# Mutating an antibody Fv against acylphosphatase

The target is acylphosphatase from the Terrabacteria group: MKRYYGIVSGRVQGVGFRYFCQYNALRLDLTGSVKNLSNGNVEFYIQGDESKILIFLDRIQRGDGRFIQVEDYQIKEMDPVLNEKGFGYY

The starting Fv, numbered sequentially along each chain: VH: QVQLVQSGAEVKKPGASVKVSCKAFGYTFTRYRIHWVRQAPGQGLEWVGWINPNSGRTNYAQKFQGRVTMTRDTSISTAYMELSRLRSDDTAVYYCARSGSYLLERNQLAYWGQGTMVTVSS VL: DIQMTQSPSSVSASVGDRVTIACRASQSVRVFLNWYQQRPGKAPQLLIYAADDLESGVPSRFSGSGSGTDFTLTINSLQPEDFATYYCQQGLSGRLTFGGGTKLEIK

Backbone model:
């Protein structure tokens, strides 16, 4: 069980990116959340099996091949949160 | 073990160009960006830019836009930084560096080359 | 670009002292602030990443704290090998920036 906090930059607001994160997280049985920031970046938390988290990160940094364009992301490992369910976006 | 080995010292005249190499060992070269950082004698650290060895995509500090070109040759796991129209205040040690995070990009520079002294004098 | 300001620019201290070095960002870098040690004639070495995470092999007398714009490096019980120059660096923006450095000298 691993947890990460992340910040994503690029063309990531107003292009369906938060839904794209949620969709991929749920399909990978990961929990967490994603939120737009006022500076145009997106912050997220992701928790679950580390091998699936790496797949999640690879998918989101690739984008959807259309409007989502991730320029960069940064992550920090966090202590896991007990009893987190689902993946919210805000 | 991760290692970055740089080319040797260079002496150049103002107006010339210099190309510094950085050969990578001990990891999959295309997975990690290579950063370039310089340090003038007695001065602080200054980020020059990075290259993504897989795509060739670059990002340069504003100060170096138009004068710096970063390239790579993936067949020999080597990154290059070329700085043109040299002037005396480009005299510095130039380092290549890589992040410490396996497969993750955190912009923390855990592995450094030995540095390449570039001297620009008339 | 995000400017990084370090203070003080230099400090004199004795072995066994506790030293605190400050770093301020011109805008929030969240937790993505790194600290480096550089001994004369050597490449920099990463000490702390993500504000408070200690790099492997770094002594526990080093610690980092802060978030947003204000960050601190603390060295408890200085050792002779700790006399070096220290740099902060923001890693949130794709265009990395370093602080001006703090030279730690033996008193």
């Amino acid at each position: 069980m691993k947890r990460y906090y992340g910040i994503v930059s690029g063309r990531v607001q107003g292009v369906g990116f938060r839904y794209f994160c949620q969709y991929n997280a749920l399909r990978l049985d990961l929990t967490g959340s994603v939120k737009n920031l006022s500076n145009g970046n997106v912050e997220f938390y992701i928790q679950g099996d580390e091998s699936k988290i790496l797949i999640f990160l690879d998918r989101i940094q690739r984008g959807d091949g259309r409007f989502i364009q991730v320029e960069d992301y940064q992550i920090k490992e966090m202590d896991p949160v007990l009893n987190e369910k689902g993946f919210g976006y805000y | 073990q991760v290692q970055l080995v740089q080319s040797g010292a260079e002496v150049k005249k103002p107006g010339a160009s210099v190309k510094v190499s950085c050969k990578a060992f001990g990891y999959t070269f295309t997975r990690y960006r290579i950063h370039w950082v310089r340090q003038a004698p007695g001065q602080g650290l200054e980020w020059v830019g990075w290259i993504n060895p897989n795509s060739g995509r670059t990002n340069y500090a504003q100060k170096f836009q138009g004068r710096v070109t970063m390239t790579r040759d993936t067949s020999i796991s080597t990154a290059y930084m070329e700085l043109s129209r040299l002037r005396s205040d480009d005299t510095a040690v130039y380092y290549c560096a890589r992040s410490g995070s396996y497969l993750l990009e955190r912009n923390q520079l855990a592995y450094w080359g030995q540095g390449t002294m570039v001297t620009v004098s008339s | 670009d995000i400017q990084m300001t370090q203070s003080p620019s230099s400090v004199s201290a004795s072995v066994g002292d506790r030293v605190t070095i400050a770093c301020r960002a011109s805008q929030s870098v969240r937790v993505f602030l790194n600290w480096y040690q550089q001994r004369p004639g050597k490449a920099p070495q990463l000490l702390i990443y993500a504000a408070d995470d200690l790099e492997s092999g770094v002594p526990s007398r080093f610690s980092g704290s802060g978030s947003g714009t204000d960050f601190t490096l603390t060295i408890n019980s200085l050792q002779p090998e700790d006399f070096a120059t220290y740099y902060c660096q923001q890693g949130l923006s794709g265009r990395l920036t370093f602080g001006g450095g703090t030279k730690l000298e033996i008193k």

Every structure described here, and every gain, loss or lack of change in binding, is a computed estimate rather than a measurement.

## 1. Light-chain S93E

Light-chain S93 has no lasting contact with the target. What does a glutamate do here?

The mutant is expected to bind about as well as the starting Fv, which remains the working design. E93 also finds no steady partner, which probably explains the lack of effect.

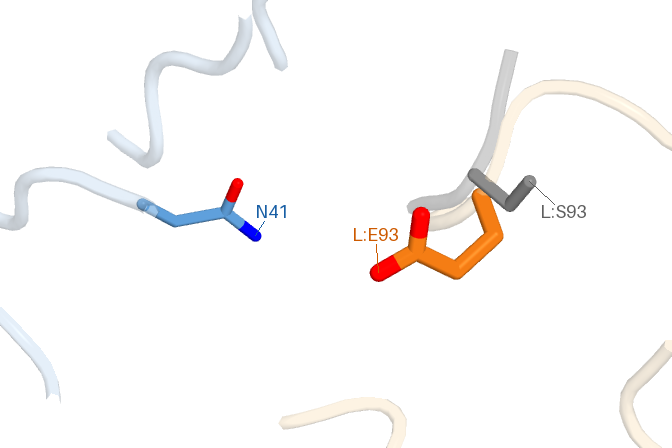
Light-chain S93E near target N41, with the old side chain in gray, the new one in orange and target residues in blue. In every panel, a dashed line is a polar contact in that particular model; some don't hold up in repeat predictions, and the text doesn't count them.

## 2. Light-chain R30Y

Light-chain R30 rests against target I7 and L37. How does tyrosine compare?

This mutant is expected to be a stronger binder and becomes the working design. Y30 keeps both contacts and adds a hydrogen bond to target N39. An uncharged, hydrogen-bonding side chain plausibly suits this patch of mixed nonpolar and polar residues.

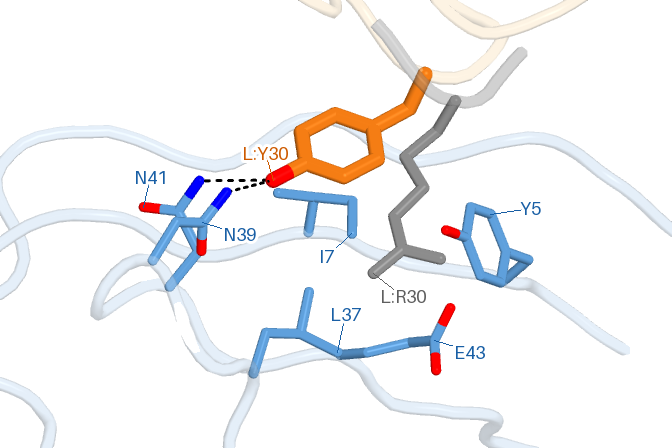
Light-chain R30Y among target Y5, I7, L37, N39, N41 and E43.

## 3. Light-chain L92A and S93E

Light-chain L92 lies against target I7, while light-chain S93 now grazes target D72. What follows from changing them to alanine and glutamate?

A stronger binder is expected, and both mutations are carried forward. A92 only brushes target Q74, E93 hydrogen-bonds to target N41, and heavy-chain R57 gains a hydrogen bond to the backbone of target E71. The smaller residue at 92 may let the loop settle better, but neither mutation is tested alone in this background.

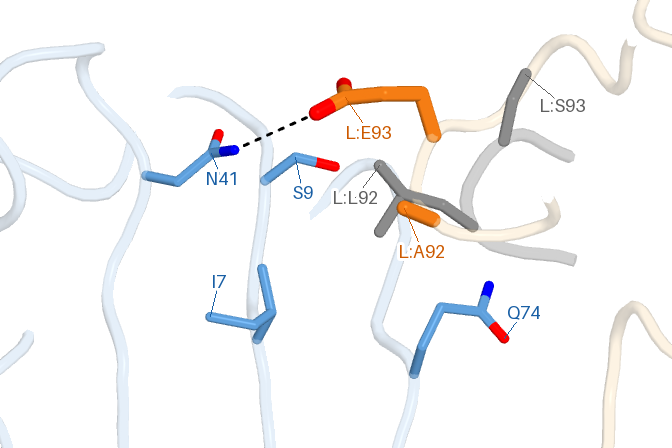
Light-chain L92A and S93E with target I7, S9, N41 and Q74.

## 4. Heavy-chain R106F and light-chain V31W

Heavy-chain R106 forms a salt bridge with target D72 and both touches and hydrogen-bonds to target Y73. Light-chain V31 sits against target Y5 and K76. What if both become aromatic?

The result is expected to be a much weaker binder, so the working design stands. F106 retains only the packing against Y73, while W31 keeps valine's contacts and reaches target M78. A bulky ring may fit poorly at either site, though the two effects cannot be separated.

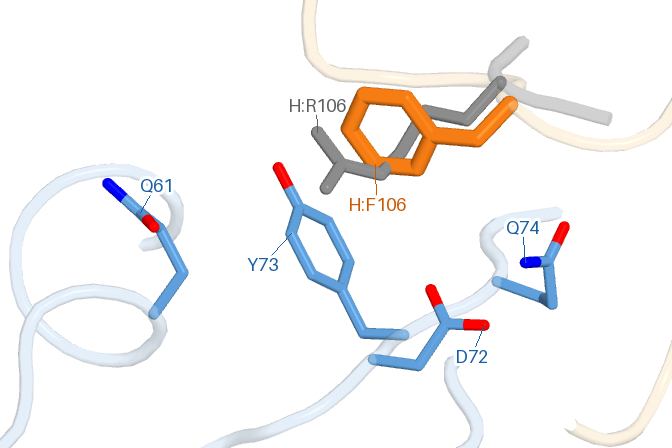
Heavy-chain R106F beside target Q61, D72, Y73 and Q74.

## 5. Light-chain G91H and G94Y

Light-chain G91 and G94, in CDR-L3, make only glancing contact with target Q74 and D72, respectively. How does the loop take to histidine and tyrosine?

The mutant is expected to be a weaker binder and is set aside. H91 packs and hydrogen-bonds with Q74, and Y94 meets target E71. Heavy-chain N107 trades its packing against Q74 for hydrogen bonds to D72 and Q74, while heavy-chain R106 loses its bond to the backbone of target Y73. The added bulk may disturb the neighboring CDR-H3.

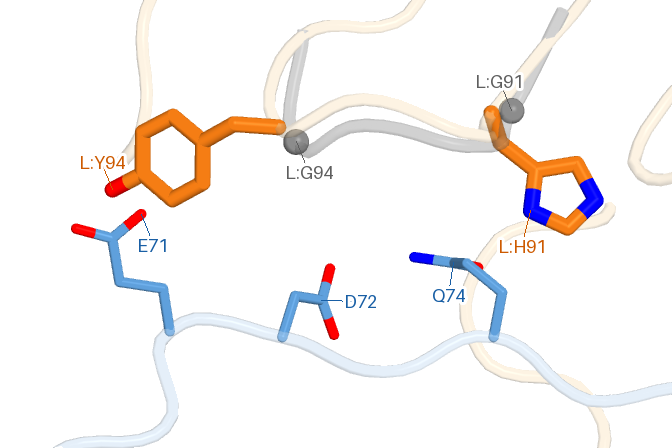
Light-chain G91H and G94Y with target E71, D72 and Q74.

## 6. Light-chain V31E and G94R

Light-chain V31 contacts target Y5 and K76, and light-chain G94 skims target D72. What happens when each takes a charge opposite to that of its charged neighbor?

A much weaker binder is expected, and neither mutation is kept. E31 still touches K76 but loses Y5, and R94 lies against target E71. Neither forms a salt bridge, so the cost of partly burying these charges may go unpaid.

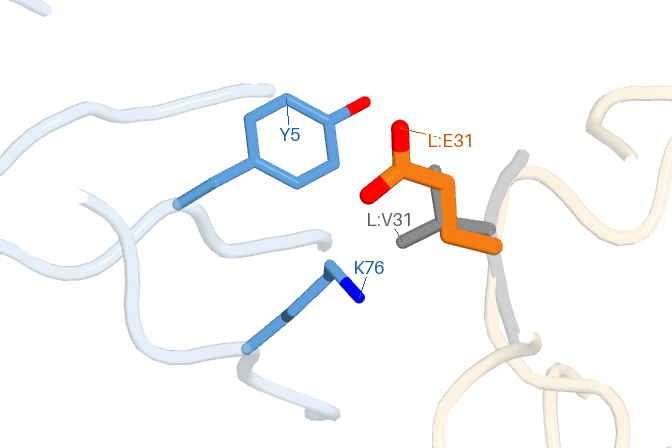
Light-chain V31E next to target Y5 and K76.

## 7. Light-chain Y30E and E55H

In the working design, light-chain Y30 covers target I7 and L37 and hydrogen-bonds to target N39 and N41. Light-chain E55 has no consistent target contact. What do glutamate at 30 and histidine at 55 bring?

Together they are expected to make a much weaker binder and are dropped. E30 touches I7 and hydrogen-bonds to target Y5, but sits close to target E43, suggesting charge repulsion. H55 stays out of steady contact, and heavy-chain R106 loses its bond to the backbone of target Y73.

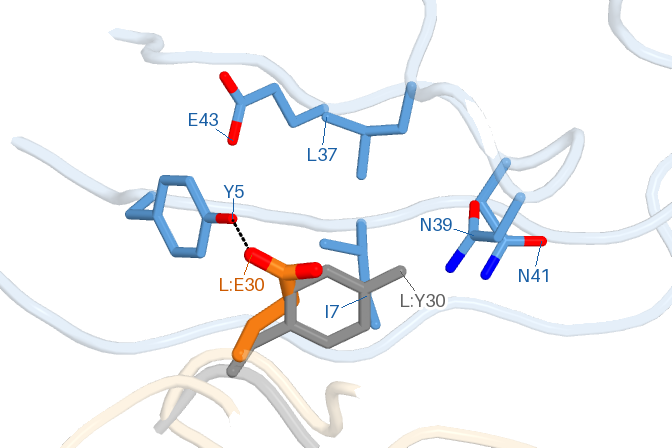
Light-chain Y30E among target Y5, I7, L37, N39, N41 and E43.

## 8. Heavy-chain L103I and light-chain Y30E

The backbone of heavy-chain L103 hydrogen-bonds to target Y73, and light-chain Y30 engages target I7, L37, N39 and N41. How does Y30E fare alongside isoleucine at 103?

This mutant too is expected to be a much weaker binder and is discarded. I103 lacks the backbone bond and rests on target L54, which heavy-chain L104 no longer contacts. E30 bonds to target Y5 and touches Y5, I7 and L37, but again lies near target E43. Two large losses sharing this feature point toward repulsion.

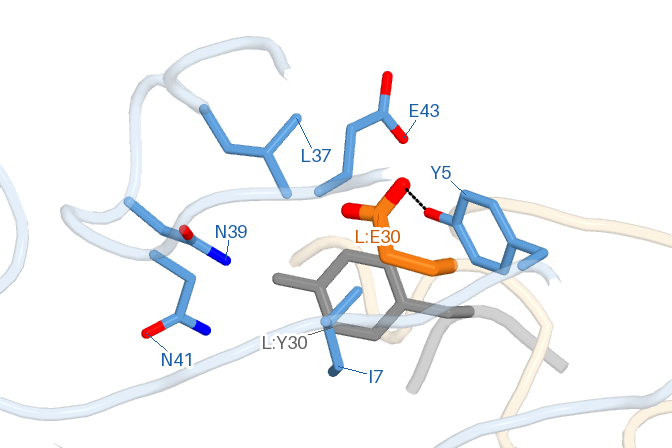
Light-chain Y30E with target Y5, I7, L37, N39, N41 and E43.

## 9. Light-chain Y30F and E93T

Light-chain Y30 hydrogen-bonds to target N39 and N41, and light-chain E93 also bonds to N41. What is the effect of phenylalanine and threonine in their places?

The expectation is a much weaker binder, leaving the working design unchanged. F30 lies against target Y5, I7 and L37 but has no hydroxyl to offer, and T93 makes no stable contact. Losing the hydrogen bonds from both positions at once is a plausible cause.

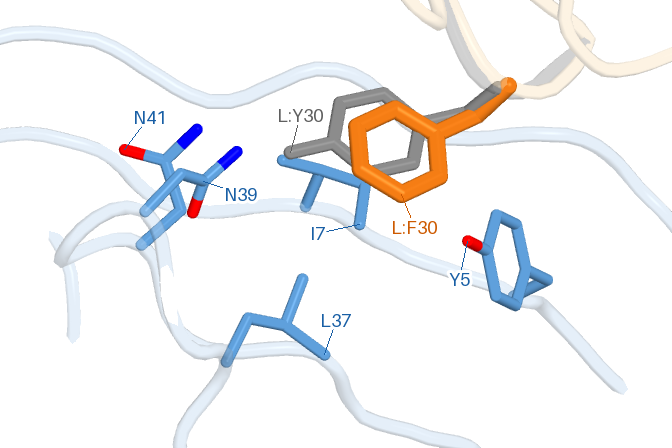
Light-chain Y30F beside target Y5, I7, L37, N39 and N41.

## 10. Heavy-chain R106M and light-chain E93N

Heavy-chain R106 pairs with target D72 and hydrogen-bonds to target Y73, while light-chain E93 bonds to target N41. What if they become methionine and asparagine?

Binding is expected to stay about the same, and the pair is not adopted. M106 packs against Y73, N93 grazes D72, and heavy-chain N107 gains a hydrogen bond to D72. The old polar contacts appear replaceable, perhaps partly because N107 compensates.

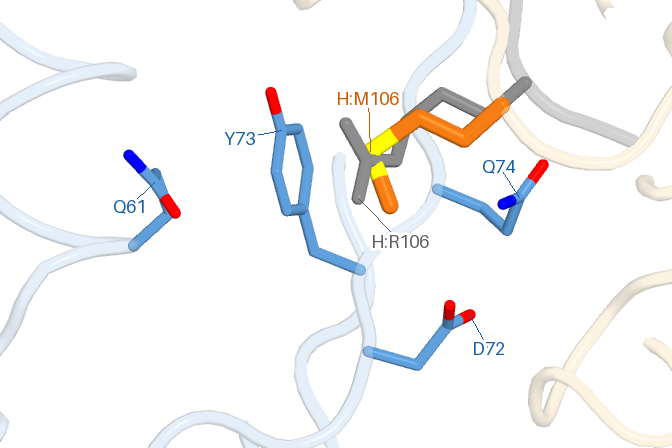
Heavy-chain R106M with target Q61, D72, Y73 and Q74.

## 11. Heavy-chain R57S and light-chain A92K

Heavy-chain R57 hydrogen-bonds to the backbone of target E71, and light-chain A92 lightly touches target Q74. How do serine and lysine perform there?

The mutant is expected to be a much weaker binder and is not kept. It cannot be placed reliably on the target, so there are no new contacts to explain the loss.

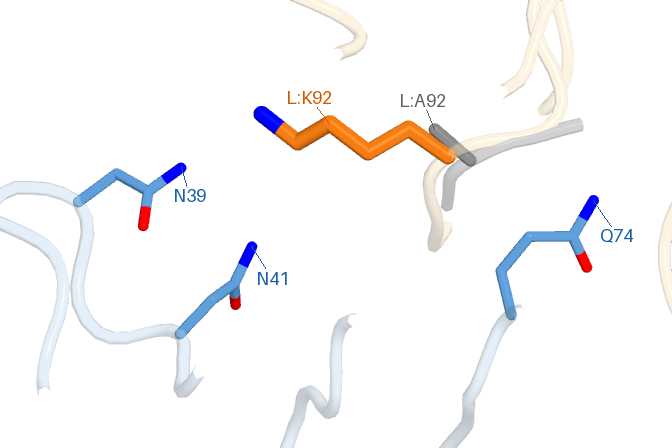
Light-chain A92K with target N39, N41 and Q74.

## 12. Heavy-chain E105Y and light-chain G91A

Heavy-chain E105 has no regular partner on the target, and light-chain G91 just reaches target Q74. What comes of tyrosine and alanine at these sites?

This pair is expected to give a stronger binder and joins the working design. Y105 hydrogen-bonds to the backbone of target E77, A91 still only brushes Q74, and heavy-chain R106 loses its bond to the backbone of target Y73. The new bond, the removal of a charge near acidic E77, or a stiffer CDR-L3 could each contribute.

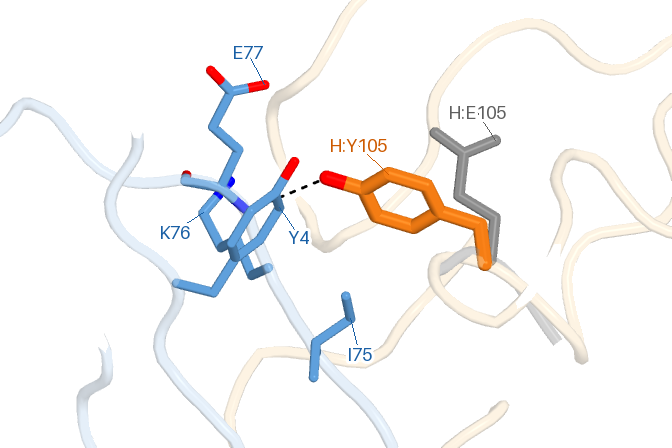
Heavy-chain E105Y near target Y4, I75, K76 and E77.

## 13. Heavy-chain Q108Y and light-chain Y30Q

Heavy-chain Q108 makes no persistent target contact, whereas light-chain Y30 meets target I7, L37, N39 and N41. What happens when they exchange residue types?

A much weaker binder is expected, so the exchange is dropped. Y108 finds no partner, and Q30 touches target Y5 and I7 without hydrogen-bonding. Light-chain F32 gains contact with target K76, but heavy-chain Y105 loses its bond to target E77. The missing hydrogen bonds may explain the decline.

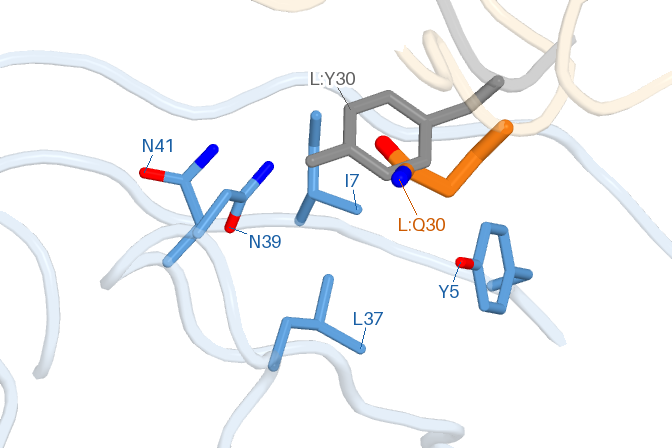
Light-chain Y30Q among target Y5, I7, L37, N39 and N41.

## 14. Light-chain F32N

Light-chain F32 nestles against target Y5, I7, Q74 and I75. How does asparagine compare?

On its own, this mutation is expected to make a much weaker binder, and F32 stays. The Fv shifts on the target, with N32 touching target K76 and E77 and bonding to the E77 backbone. Heavy-chain L104, Y105 and N107 lose their contacts with target I75, E77 and Q74, respectively. Heavy-chain R33 and Y102 gain bonds to target Y73, but heavy-chain R31 approaches the similarly charged target R62. The phenylalanine ring probably anchors the whole arrangement.

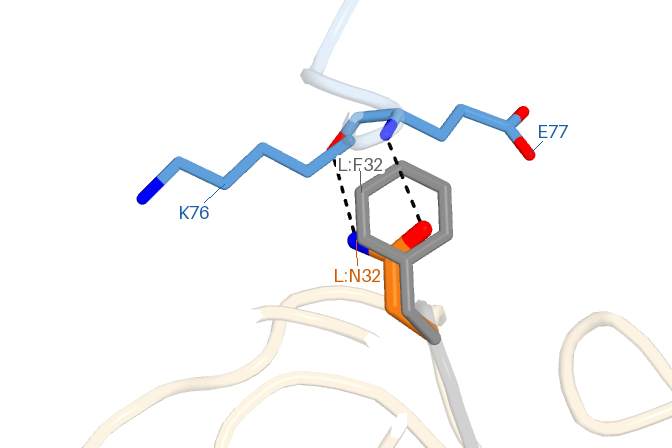
Light-chain F32N with target K76 and E77, the old binder overlaid on the new pose.

## 15. Heavy-chain N107Y and light-chain A91T

Heavy-chain N107 rests on target Q74, which light-chain A91 only skims. What do the larger tyrosine and threonine do?

The mutant is expected to be a weaker binder and is passed over. Y107 packs against target D72 and Q74 and hydrogen-bonds to D72, while T91 bonds to Q74. These added contacts do not explain the loss, although crowding around Q74 is possible.

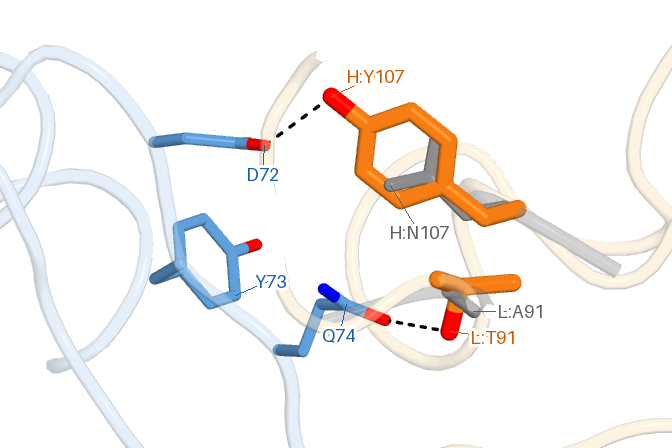
Heavy-chain N107Y and light-chain A91T with target D72, Y73 and Q74.

## 16. Heavy-chain R106S and light-chain A91S

Heavy-chain R106 now bonds to target Q61, pairs with target D72 and lies against target Y73. Light-chain A91 grazes target Q74. What if both become serine?

A weaker binder is expected, and the working design holds. Both serines make only faint contact with Q74, and heavy-chain Y105 loses its bond to target E77. Methionine at 106 keeps the Y73 contact and is tolerated in mutant 10, so serine may be too short, though A91S could also contribute.

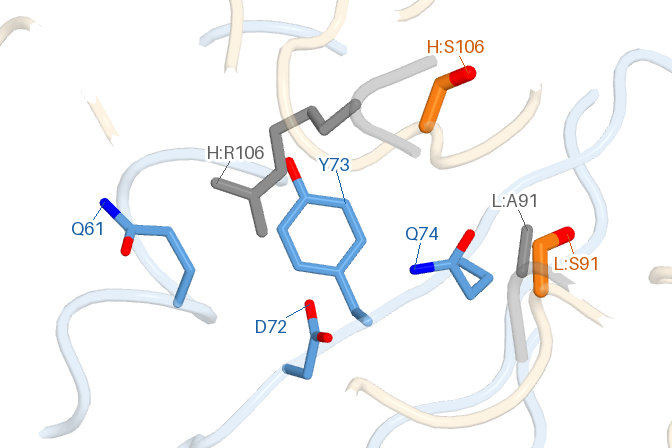
Heavy-chain R106S and light-chain A91S with target Q61, D72, Y73 and Q74.

## 17. Light-chain Y30N

Light-chain Y30 lies on target I7 and L37 and bonds to target N39 and N41. What does asparagine alone do here?

The mutant is expected to be a comparable binder, and Y30 is retained. N30 hydrogen-bonds to target Y5 instead, heavy-chain N107 gains a bond to target Q74, and light-chain V31 loses contact with Y5. The new bonds may offset the losses, suggesting that the ring itself is not essential.

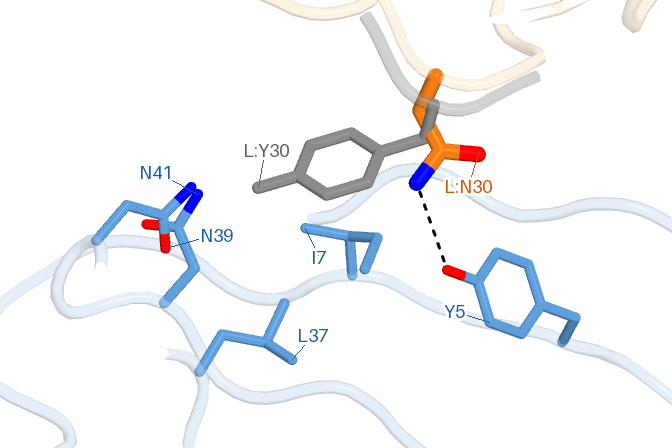
Light-chain Y30N beside target Y5, I7, L37, N39 and N41.

## The final design and the target's preferences

The best design is mutant 12, which carries heavy-chain E105Y and light-chain R30Y, G91A, L92A and S93E. It is expected to be a much stronger binder than the starting Fv, and its interface is predicted with confidence.

Its sequence: VH: QVQLVQSGAEVKKPGASVKVSCKAFGYTFTRYRIHWVRQAPGQGLEWVGWINPNSGRTNYAQKFQGRVTMTRDTSISTAYMELSRLRSDDTAVYYCARSGSYLLYRNQLAYWGQGTMVTVSS VL: DIQMTQSPSSVSASVGDRVTIACRASQSVYVFLNWYQQRPGKAPQLLIYAADDLESGVPSRFSGSGSGTDFTLTINSLQPEDFATYYCQQAAEGRLTFGGGTKLEIK

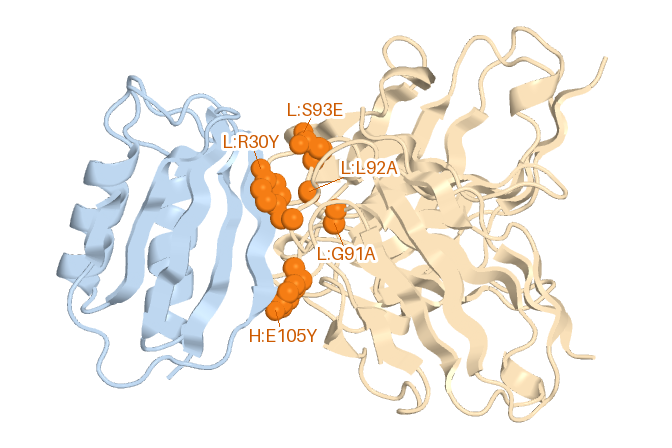
The final complex, with the target in pale blue, the binder in pale orange and side chains that differ from the start as orange spheres.

On the light chain, the predictions favor phenylalanine at 32, set against target Y5, I7, Q74 and I75, with valine beside it at 31. Position 30 does best with an uncharged residue that makes a hydrogen bond, as tyrosine and asparagine do. Light-chain A50, D52 and D53 hold target K76, the aspartates through salt bridges, though none of the three is varied here. In CDR-L3, the favored designs keep light-chain 91, 92 and 94 small.

On the heavy chain, nonpolar L103 and L104 cover target L54, with L104 also reaching target Y4 and I75. Heavy-chain Y105 bonds to the backbone of target E77, and heavy-chain N107 rests on target Q74. Heavy-chain R33 and R106 pair with target D72, although at 106 a long, flexible side chain that reaches target Y73 may suffice.

The predictions disfavor an acidic residue at light-chain 30, near target E43, and a small polar one at light-chain 32. Less certainly, since the mutations come in pairs, they argue against bulk or charge at light-chain 31 and larger side chains around target Q74, even when these add contacts.